Side-chain swaps in an antibody Fv against a Clostridium DUF1540 protein

The target is a DUF1540 domain-containing protein from Clostridium: MAKLNCSVKNCTNNYDSYCCINEIKVVGAQASASEATCCENFQESEDAFTNNIQTPNINLSINCEATNCNHNSNCTCEADYVDINGAWAYECGETKCSSFSCK

The starting Fv, with its heavy (HC) and light (LC) chains each numbered sequentially: VH: QVQLVQSGAEVKKPGASVKVSCKAFGYTFTSYVIHWVRQAPGQGLEWVGWIRTRLGKTNYAQKFQGRVTMTRDTSISTAYMELSRLRSDDTAVYYCARSDSNIDALDIWGQGTMVTVSS VL: DIQMTQSPSSVSASVGDRVTIACRASESILTYLNWYQQRPGKAPQLLIYAASSLYSGVPSRFSGSGSGTDFTLTINSLQPEDFATYYCQQYKSYADTFGGGTKLEIK

The predicted pose of the binder on its target:
């Protein structure tokens, strides 16, 4: 499990920079840099979908296809801290794992 | 070689509208958000809004709601900002800038377009 | 809305001096803060992103620090080209907010 902060404020799962799902997947199996990764779980927020079940997670499980990342072990992220960028993103490809570190 | 080039200076009367263009060069226009930021003479930077170039979705600062319209033409890699019902306090340099999601910052800025509103 | 307060509003300094410029957010913005430099008559240019990361091509005499609500931009050994206005920007909220600017003038 890793601490995660996410600047992707247009994601339905984002609450105050935390993620409201407890498991995400970073894609980009051929990635050699952060910009070739993205968060598969991004969902554009069209309306405020306010309900009392939206619980932010400080720590979550991160599955990762980017096997060229130093933090990747058997498609799991072992970093202590992960940042997801894309403050103005409207689709998955505009998000990225900024904690990616190329082997 | 990556740059944003804006249309030339405009002089308008109160009540008129102005449309400023911002043409992108040297990069894939639809991969970046375009922000509009203005600066009144001797003043700081004020965010006006942004447009997602691929789908055309916009977000405007509350101060400009109802008076600003942002559009784009992806076939010529150009973003537009139109401000209507101009007032003298709309006199400013209007900048376009792109945001880079790799770093979450406005990395490339246009040269600015001076809009003067006077009777 | 998150308000950004820059201080001082202006500072006079000499070439070779060390200058520190402060930016304070009205609530925590984590490290979601950028610094821009604007030389007279020019468009702003990105200097620092993510509070402390140096943008490509920016001289190493520039550094940024801070998290939460308090941030600083430091310029070591001022050069003539560093006399400009500096702006911070937060991007945690939907409404991007700039600080009021700090004008750095030659003494």
């Amino acid at each position: 499990m890793a601490k995660l902060n996410c600047s992707v404020k247009n994601c339905t799962n984002n609450y105050d920079s935390y993620c409201c799902i407890n498991e995400i997947k970073v894609v980009g199996a051929q990635a050699s840099a952060s910009e070739a990764t993205c968060c598969e779980n991004f969902q554009e927020s069209e309306d405020a979908f306010t309900n009392n079940i939206q619980t932010p997670n400080i720590n979550l499980s991160i599955n990762c296809e980017a096997t060229n990342c130093n933090h990747n072990s058997n498609c799991t992220c072992e970093a202590d801290y992960v940042d997801i960028n894309g403050a103005w993103a409207y689709e998955c490809g505009e998000t990225k794992c900024s904690s990616f570190s190329c082997k | 070689q990556v740059q944003l080039v804006q249309s030339g200076a405009e002089v308008k009367k109160p009540g008129a509208s102005v449309k400023v263009s911002c043409k992108a060069f040297g990069y894939t226009f639809t991969s970046y958000v375009i922000h509009w930021v203005r600066q009144a003479p001797g003043q700081g930077l004020e965010w006006v809004g942004w447009i997602r170039t691929r789908l055309g979705k916009t977000n405007y600062a509350q101060k400009f709601q109802g008076r600003v319209t942002m559009t784009r033409d992806t076939s010529i890699s150009t973003a537009y900002m139109e401000l209507s019902r101009l007032r003298s306090d709309d006199t400013a340099v209007y900048y376009c800038a792109r945001s880079d999601s790799n770093i979450d910052a406005l990395d490339i800025w246009g040269q600015g377009t001076m809009v003067t509103v006077s009777s | 809305d998150i308000q950004m307060t820059q201080s001082p509003s202006s500072v006079s300094a000499s070439v070779g001096d060390r200058v520190t410029i402060a930016c304070r957010a009205s609530e925590s913005i984590l490290t979601y803060l950028n610094w821009y430099q604007q030389r007279p008559g020019k468009a702003p240019q990105l200097l620092i992103y993510a509070a402390s990361s140096l943008y490509s091509g920016v001289p190493s005499r520039f550094s940024g620090s801070g998290s939460g609500t308090d941030f600083t931009l430091t310029i070591n050994s001022l050069q003539p080209e560093d006399f400009a206005t500096y702006y911070c920007q937060q991007y945690k909220s939907y409404a991007d907010t700039f600080g009021g600017g700090t004008k750095l003038e030659i003494k």

Every structure and binding effect described here is predicted by computation, not measured.

1. The first mutant is HC R52->S, in CDR-H2, where the arginine lies against target Y90 and forms a salt bridge with target E94. The swap is predicted to strengthen binding, so this becomes the running best. Serine still touches target Y90 and hydrogen-bonds to E94, while HC L55 and the backbone of HC T58 pick up contacts with that same tyrosine. A smaller residue probably lets the loop settle closer, outweighing lost contacts with target K96 and N5.

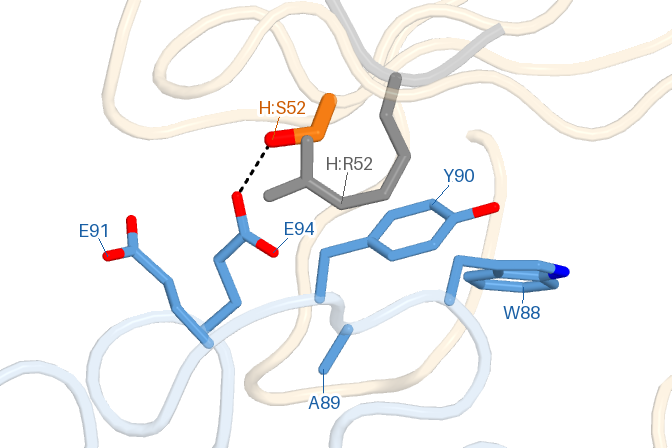
HC R52->S beside target Y90, E91 and E94, with the old side chain gray, the new one orange and target residues blue. Each close-up shows one of several predicted models, with close polar atoms joined by dashes; the text follows the consensus of the predictions, so the two can differ.

2. HC D104->R changes a CDR-H3 aspartate that hydrogen-bonds to target S7 and the backbone of G86 and A87, and rests against N85. Predicted affinity decreases sharply, and the swap is dropped. No reliable bound structure emerges. The likely problem is that a long, positive side chain cannot fit where a short one accepts hydrogen bonds from the target backbone.

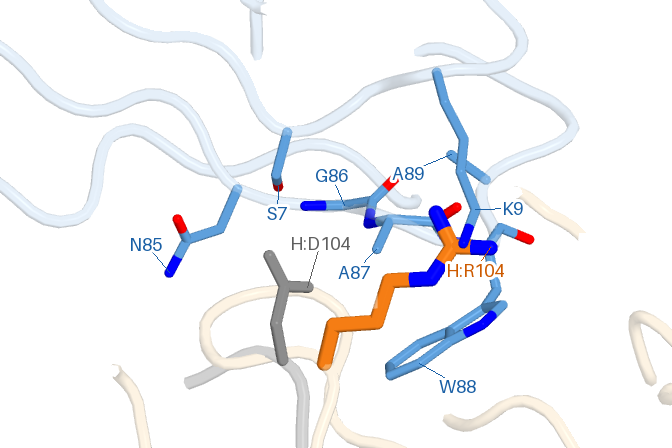
HC D104->R laid onto the earlier design's pose, near target S7, N85, G86 and A87.

3. HC S52->K replaces the serine that touches target Y90 and hydrogen-bonds to E94. This is predicted to weaken binding, so serine stays. Lysine reaches target Y90 but makes no bond to E94 despite its charge, and HC R54 and HC L55 lose packing against the target. As with arginine, length seems to cost more here than a positive charge returns.

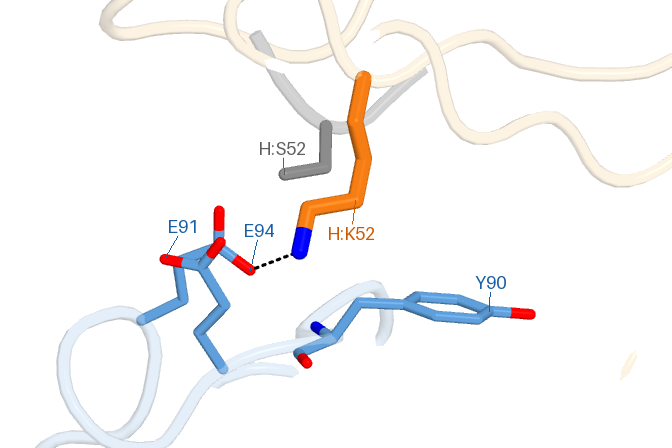
HC S52->K with target Y90, E91 and E94.

4. This mutant combines HC V33->Y, LC L30->H and LC Y91->E. The valine sits against target W88, and the leucine only grazes target N5 and S17. LC Y91 contacts target A87 and W88, and its backbone hydrogen-bonds to target K9. Predicted affinity falls steeply, and none of the swaps is kept. The Fv cannot be placed on the target with confidence. Crowding target W88 with one swap while replacing an aromatic neighbour with a charge could explain this, but the effects cannot be separated.

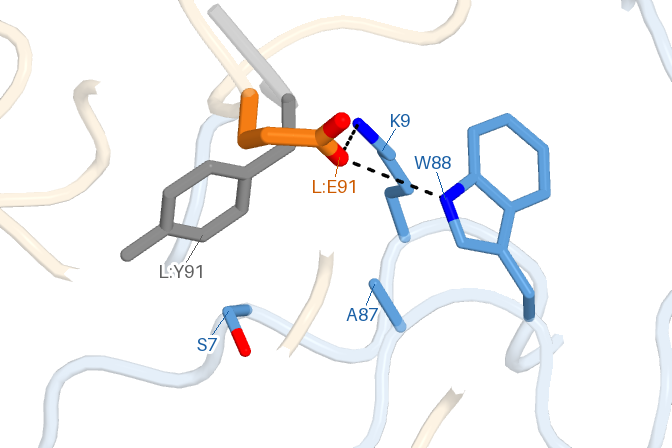
LC Y91->E with target K9, A87 and W88.

5. HC L55->N, HC D104->M and LC Y91->V come together. The leucine rests on target Y90 and E91, the aspartate bonds to target S7, G86 and A87, and the tyrosine meets target K9, A87 and W88. The set is predicted to weaken binding greatly, leaving the running best unchanged. There is no trustworthy pose to inspect. Methionine cannot reproduce the aspartate's hydrogen bonds, which makes it a suspect, though the other swaps may contribute.

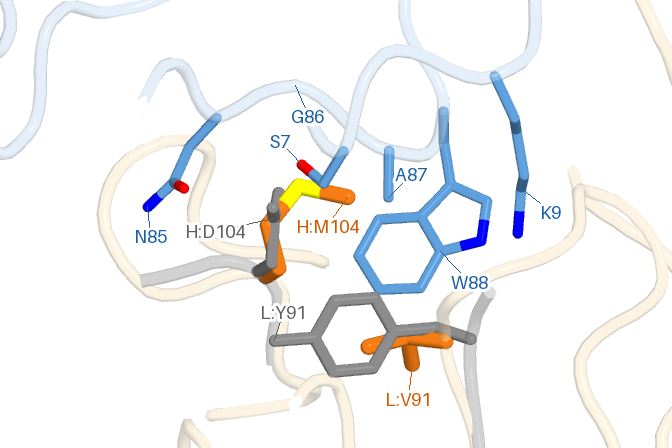
HC D104->M and LC Y91->V laid onto the earlier design's pose, near target S7, K9, A87 and W88.

6. LC Y94->D alters a CDR-L3 tyrosine that, in the running best, only brushes target K9 and N10. Predicted affinity decreases, and tyrosine is retained. The aspartate stays at the fringe of target K9 without forming a salt bridge. These small contact changes do not explain the loss.

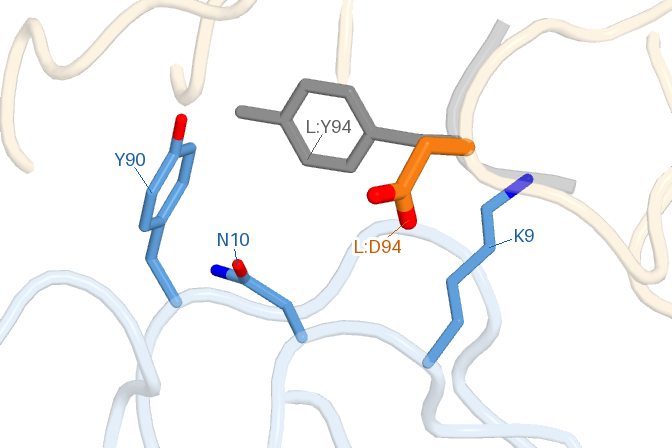
LC Y94->D beside target K9 and N10.

7. HC V33->P changes the CDR-H1 valine lying against target W88. Predicted affinity increases, and proline joins HC S52 in the running best. The proline itself hardly reaches target W88, but LC Y94 now packs against target K9 and W88, while the HC T58 backbone bond to target Y90 is lost. The benefit may be indirect: proline restricts the backbone and could adjust how the tryptophan sits between the two chains.

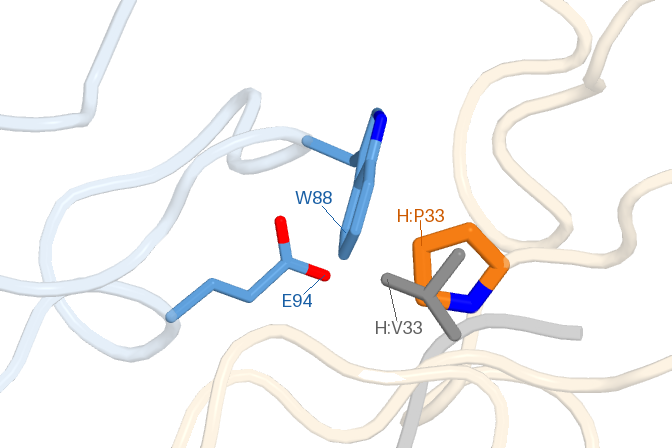
HC V33->P with target W88 and E94.

8. LC L30->Q replaces a CDR-L1 leucine that currently touches target N5. Predicted affinity is essentially unchanged, so the running best keeps leucine. Glutamine contacts target S17 instead, which looks like an even trade at the edge of the interface.

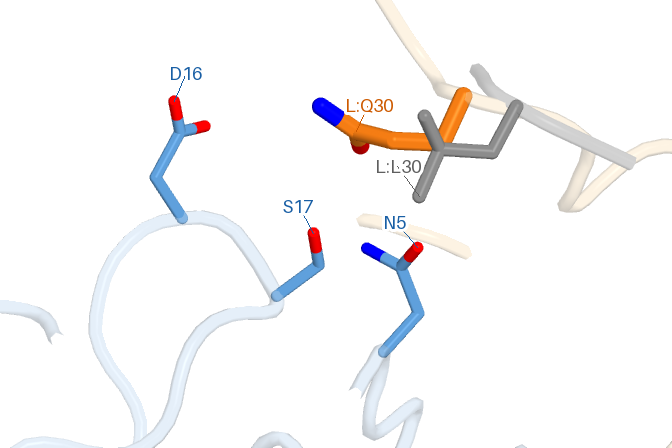
LC L30->Q near target N5, D16 and S17.

9. The swaps here are HC L55->Y, HC N102->Q and LC Y94->L. The leucine contacts target Y90. The asparagine lies against target E35 and K96, with its backbone bonded to N85, and the tyrosine touches target K9 and W88 and hydrogen-bonds to N10. Together they are predicted to weaken binding by a wide margin and are discarded. HC Y55 moves to target E91 and E94, HC Q102 turns to target S34 while keeping its backbone bond, and LC L94 merely rests on target N10. The salt bridge from HC R54 to target E91 also disappears. These scattered losses probably outweigh new hydrogen bonds to target E94 and K9, but no single swap can be blamed.

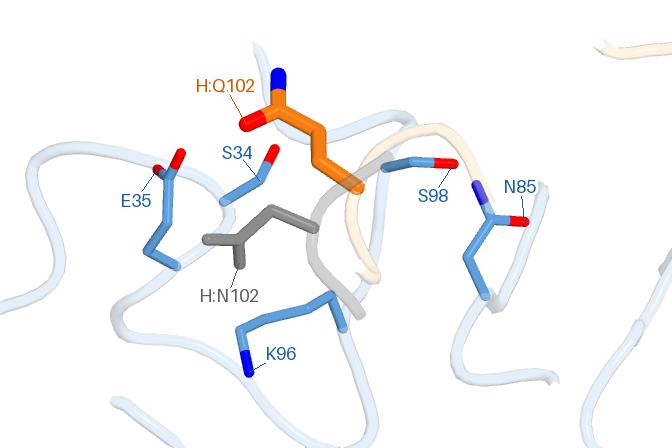
HC N102->Q among target S34, E35, N85 and K96.

10. HC S99->G, HC S101->N and HC D104->N all fall in CDR-H3. HC S99 touches target W88, HC S101 hydrogen-bonds to the backbone of target E94, and HC D104 bonds to target S7, G86 and A87. The combination is predicted to strengthen binding, and all three enter the running best. HC N101 lies against target G86 and W88 and bonds to the backbone of A87 and W88. HC N104 preserves the aspartate's hydrogen bonds and also bonds to target N85. The glycine scarcely touches target W88, and HC P33 gains contact with that ring as LC Y91 loses it. Amides both donate and accept hydrogen bonds, which plausibly suits this exposed loop backbone, although the credit belongs to the set.

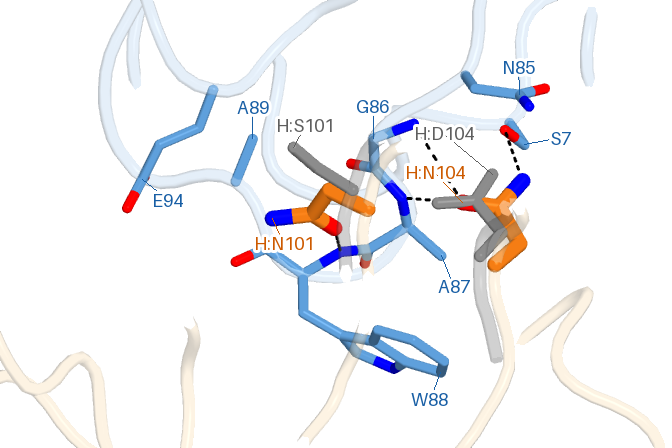
HC D104->N and HC S101->N with target S7, N85, G86, A87 and W88.

11. This mutant carries HC N59->V, HC N104->L and LC S93->Y. HC N59 hydrogen-bonds to target Y90, HC N104 bonds to target S7 and N85 through A87, and LC S93 just skims target K9. A large decrease in predicted affinity rules it out, and the model finds no dependable pose. Replacing both asparagines with hydrocarbon side chains removes their hydrogen bonding, a likely cause, though the added tyrosine could also crowd the interface.

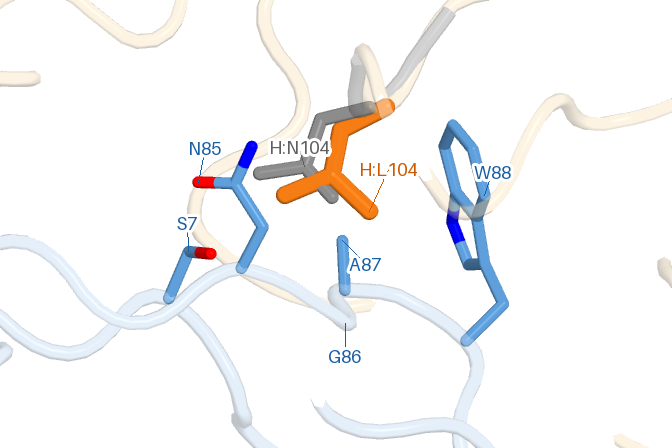
HC N104->L laid onto the earlier design's pose, near target S7, N85, G86 and A87.

12. LC D96->L replaces a CDR-L3 aspartate that forms a salt bridge with target K9 and a hydrogen bond with W88. Binding is predicted to weaken, so aspartate stays. Leucine packs against target W88 but makes neither polar interaction, and light-chain packing on target D16 and S17 also slips. Nonpolar contact appears to be a poor substitute for a carboxylate that serves both the lysine and the indole NH.

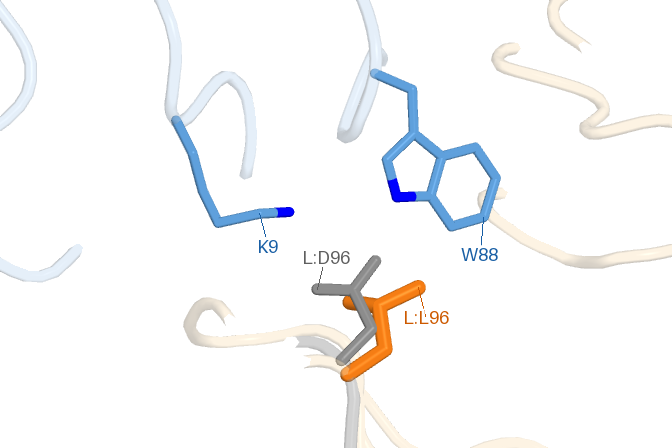
LC D96->L with target K9 and W88.

13. HC H35->F, HC S52->L and HC N101->Q each enlarge a contact residue. The histidine touches target W88, the serine touches target Y90, and the asparagine bonds to the backbone of target A87 and W88. Predicted affinity drops far below that of the running best, which stands. Without a credible bound structure, the cause is uncertain. Extra bulk around the target's aromatic rings is a reasonable guess, consistent with the longer residues seen at HC position 52.

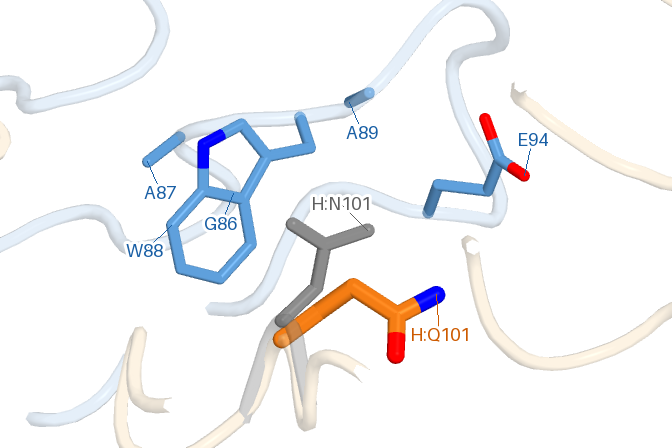
HC N101->Q laid onto the earlier design's pose, near target G86, A87 and W88.

14. HC N104->I changes only the asparagine that bonds to target S7, N85 and the backbone of G86 and A87. It is predicted to weaken binding severely and is not carried forward. Isoleucine touches target G86 and W88 without any of those bonds, and the pose shifts. HC W50 leaves target Y90 and meets N10, while HC R54 loses its salt bridge to target E91. This suggests that a short polar residue at HC position 104 holds the wider interface in register.

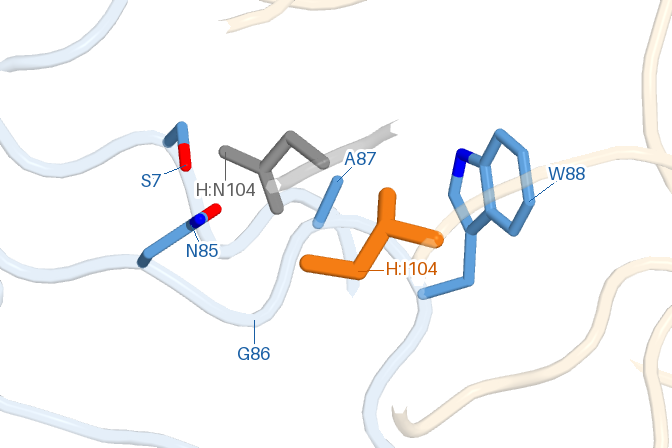
HC N104->I with target S7, N85, G86, A87 and W88.

15. LC D96->V puts a small, branched side chain in place of the aspartate that pairs with target K9 and hydrogen-bonds to W88. Predicted affinity decreases, and the running best is unchanged. Valine rests against target W88, and no other residue's contacts change. Taken with the leucine result, this points to the missing polar interactions as the probable cost.

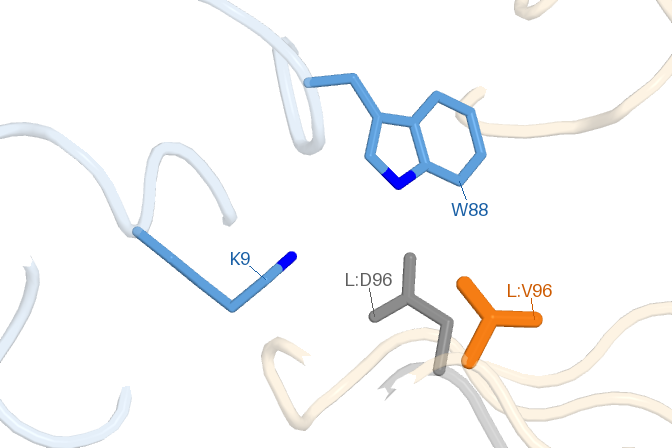
LC D96->V beside target K9 and W88.

16. HC L55->S, HC A105->S and LC S93->G are made together. The leucine lies against target Y90 and E91, while the alanine and serine make only glancing contact with target W88 and K9, respectively. Predicted affinity holds about level, and the swaps are not adopted. HC S55 keeps the contact with target E91, HC S105 remains marginal, and the LC G93 backbone bonds to target K9. Gains at target A89 and E94 seem to offset lost packing at E44, D16 and S17.

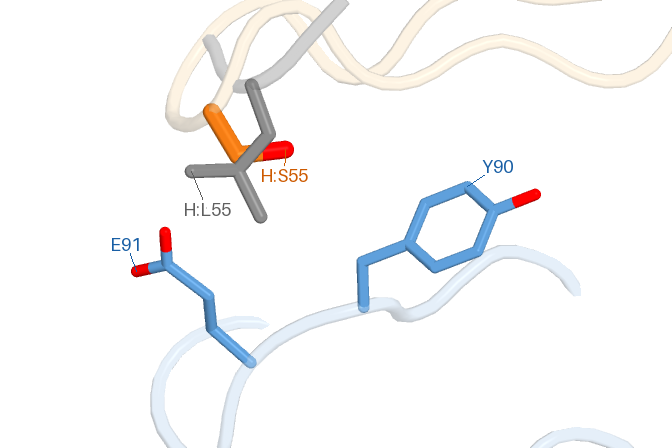
HC L55->S with target Y90 and E91.

The best design overall is mutant 10, which carries HC V33->P, HC R52->S, HC S99->G, HC S101->N and HC D104->N with the light chain unchanged. Its interface is modelled with confidence, and its predicted affinity is far above that of the start.

Its sequence: VH: QVQLVQSGAEVKKPGASVKVSCKAFGYTFTSYPIHWVRQAPGQGLEWVGWISTRLGKTNYAQKFQGRVTMTRDTSISTAYMELSRLRSDDTAVYYCARGDNNINALDIWGQGTMVTVSS VL: DIQMTQSPSSVSASVGDRVTIACRASESILTYLNWYQQRPGKAPQLLIYAASSLYSGVPSRFSGSGSGTDFTLTINSLQPEDFATYYCQQYKSYADTFGGGTKLEIK

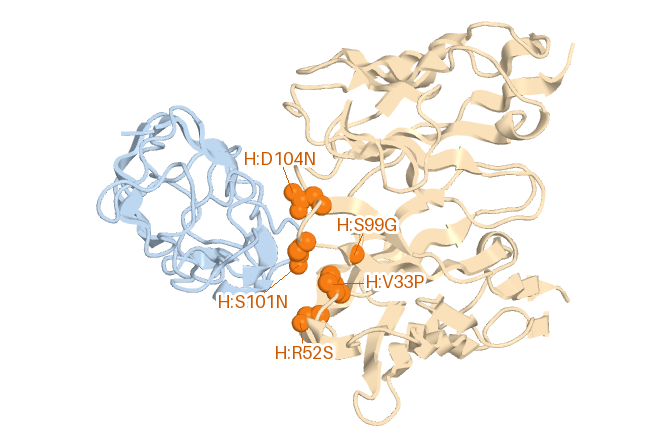
The whole final complex, with the target pale blue, the binder pale orange and side chains that differ from the start as orange spheres.

The predictions favor a binder that meets the target loop from N85 to E91 with short polar side chains and leaves room for its aromatic rings. The clearest requirement is at HC position 104, where asparagine or aspartate bonds to target S7 and the backbone of G86 and A87. HC N101 extends that backbone recognition, though it is supported only as part of a set with HC G99 and HC N104. Target W88 sits against HC P33, HC H35 and HC W50, and a small serine at HC position 52 appears to help CDR-H2 close around target Y90.

Charge is favored where it has a well-placed partner, most clearly LC D96 with target K9. The best design also pairs HC R54 with target E91, HC K57 with target E44 and LC K92 with target D16, though no swap tests those positions. Tyrosine is preferred to aspartate at LC position 94, whereas LC position 30 tolerates glutamine.

The predictions argue against hydrophobic or long positive residues at HC position 104, long side chains at HC position 52, and nonpolar replacements for LC D96. With less certainty, since those swaps come in groups, they also disfavor replacing LC Y91 or adding bulk beside target W88 at HC positions 33 and 35.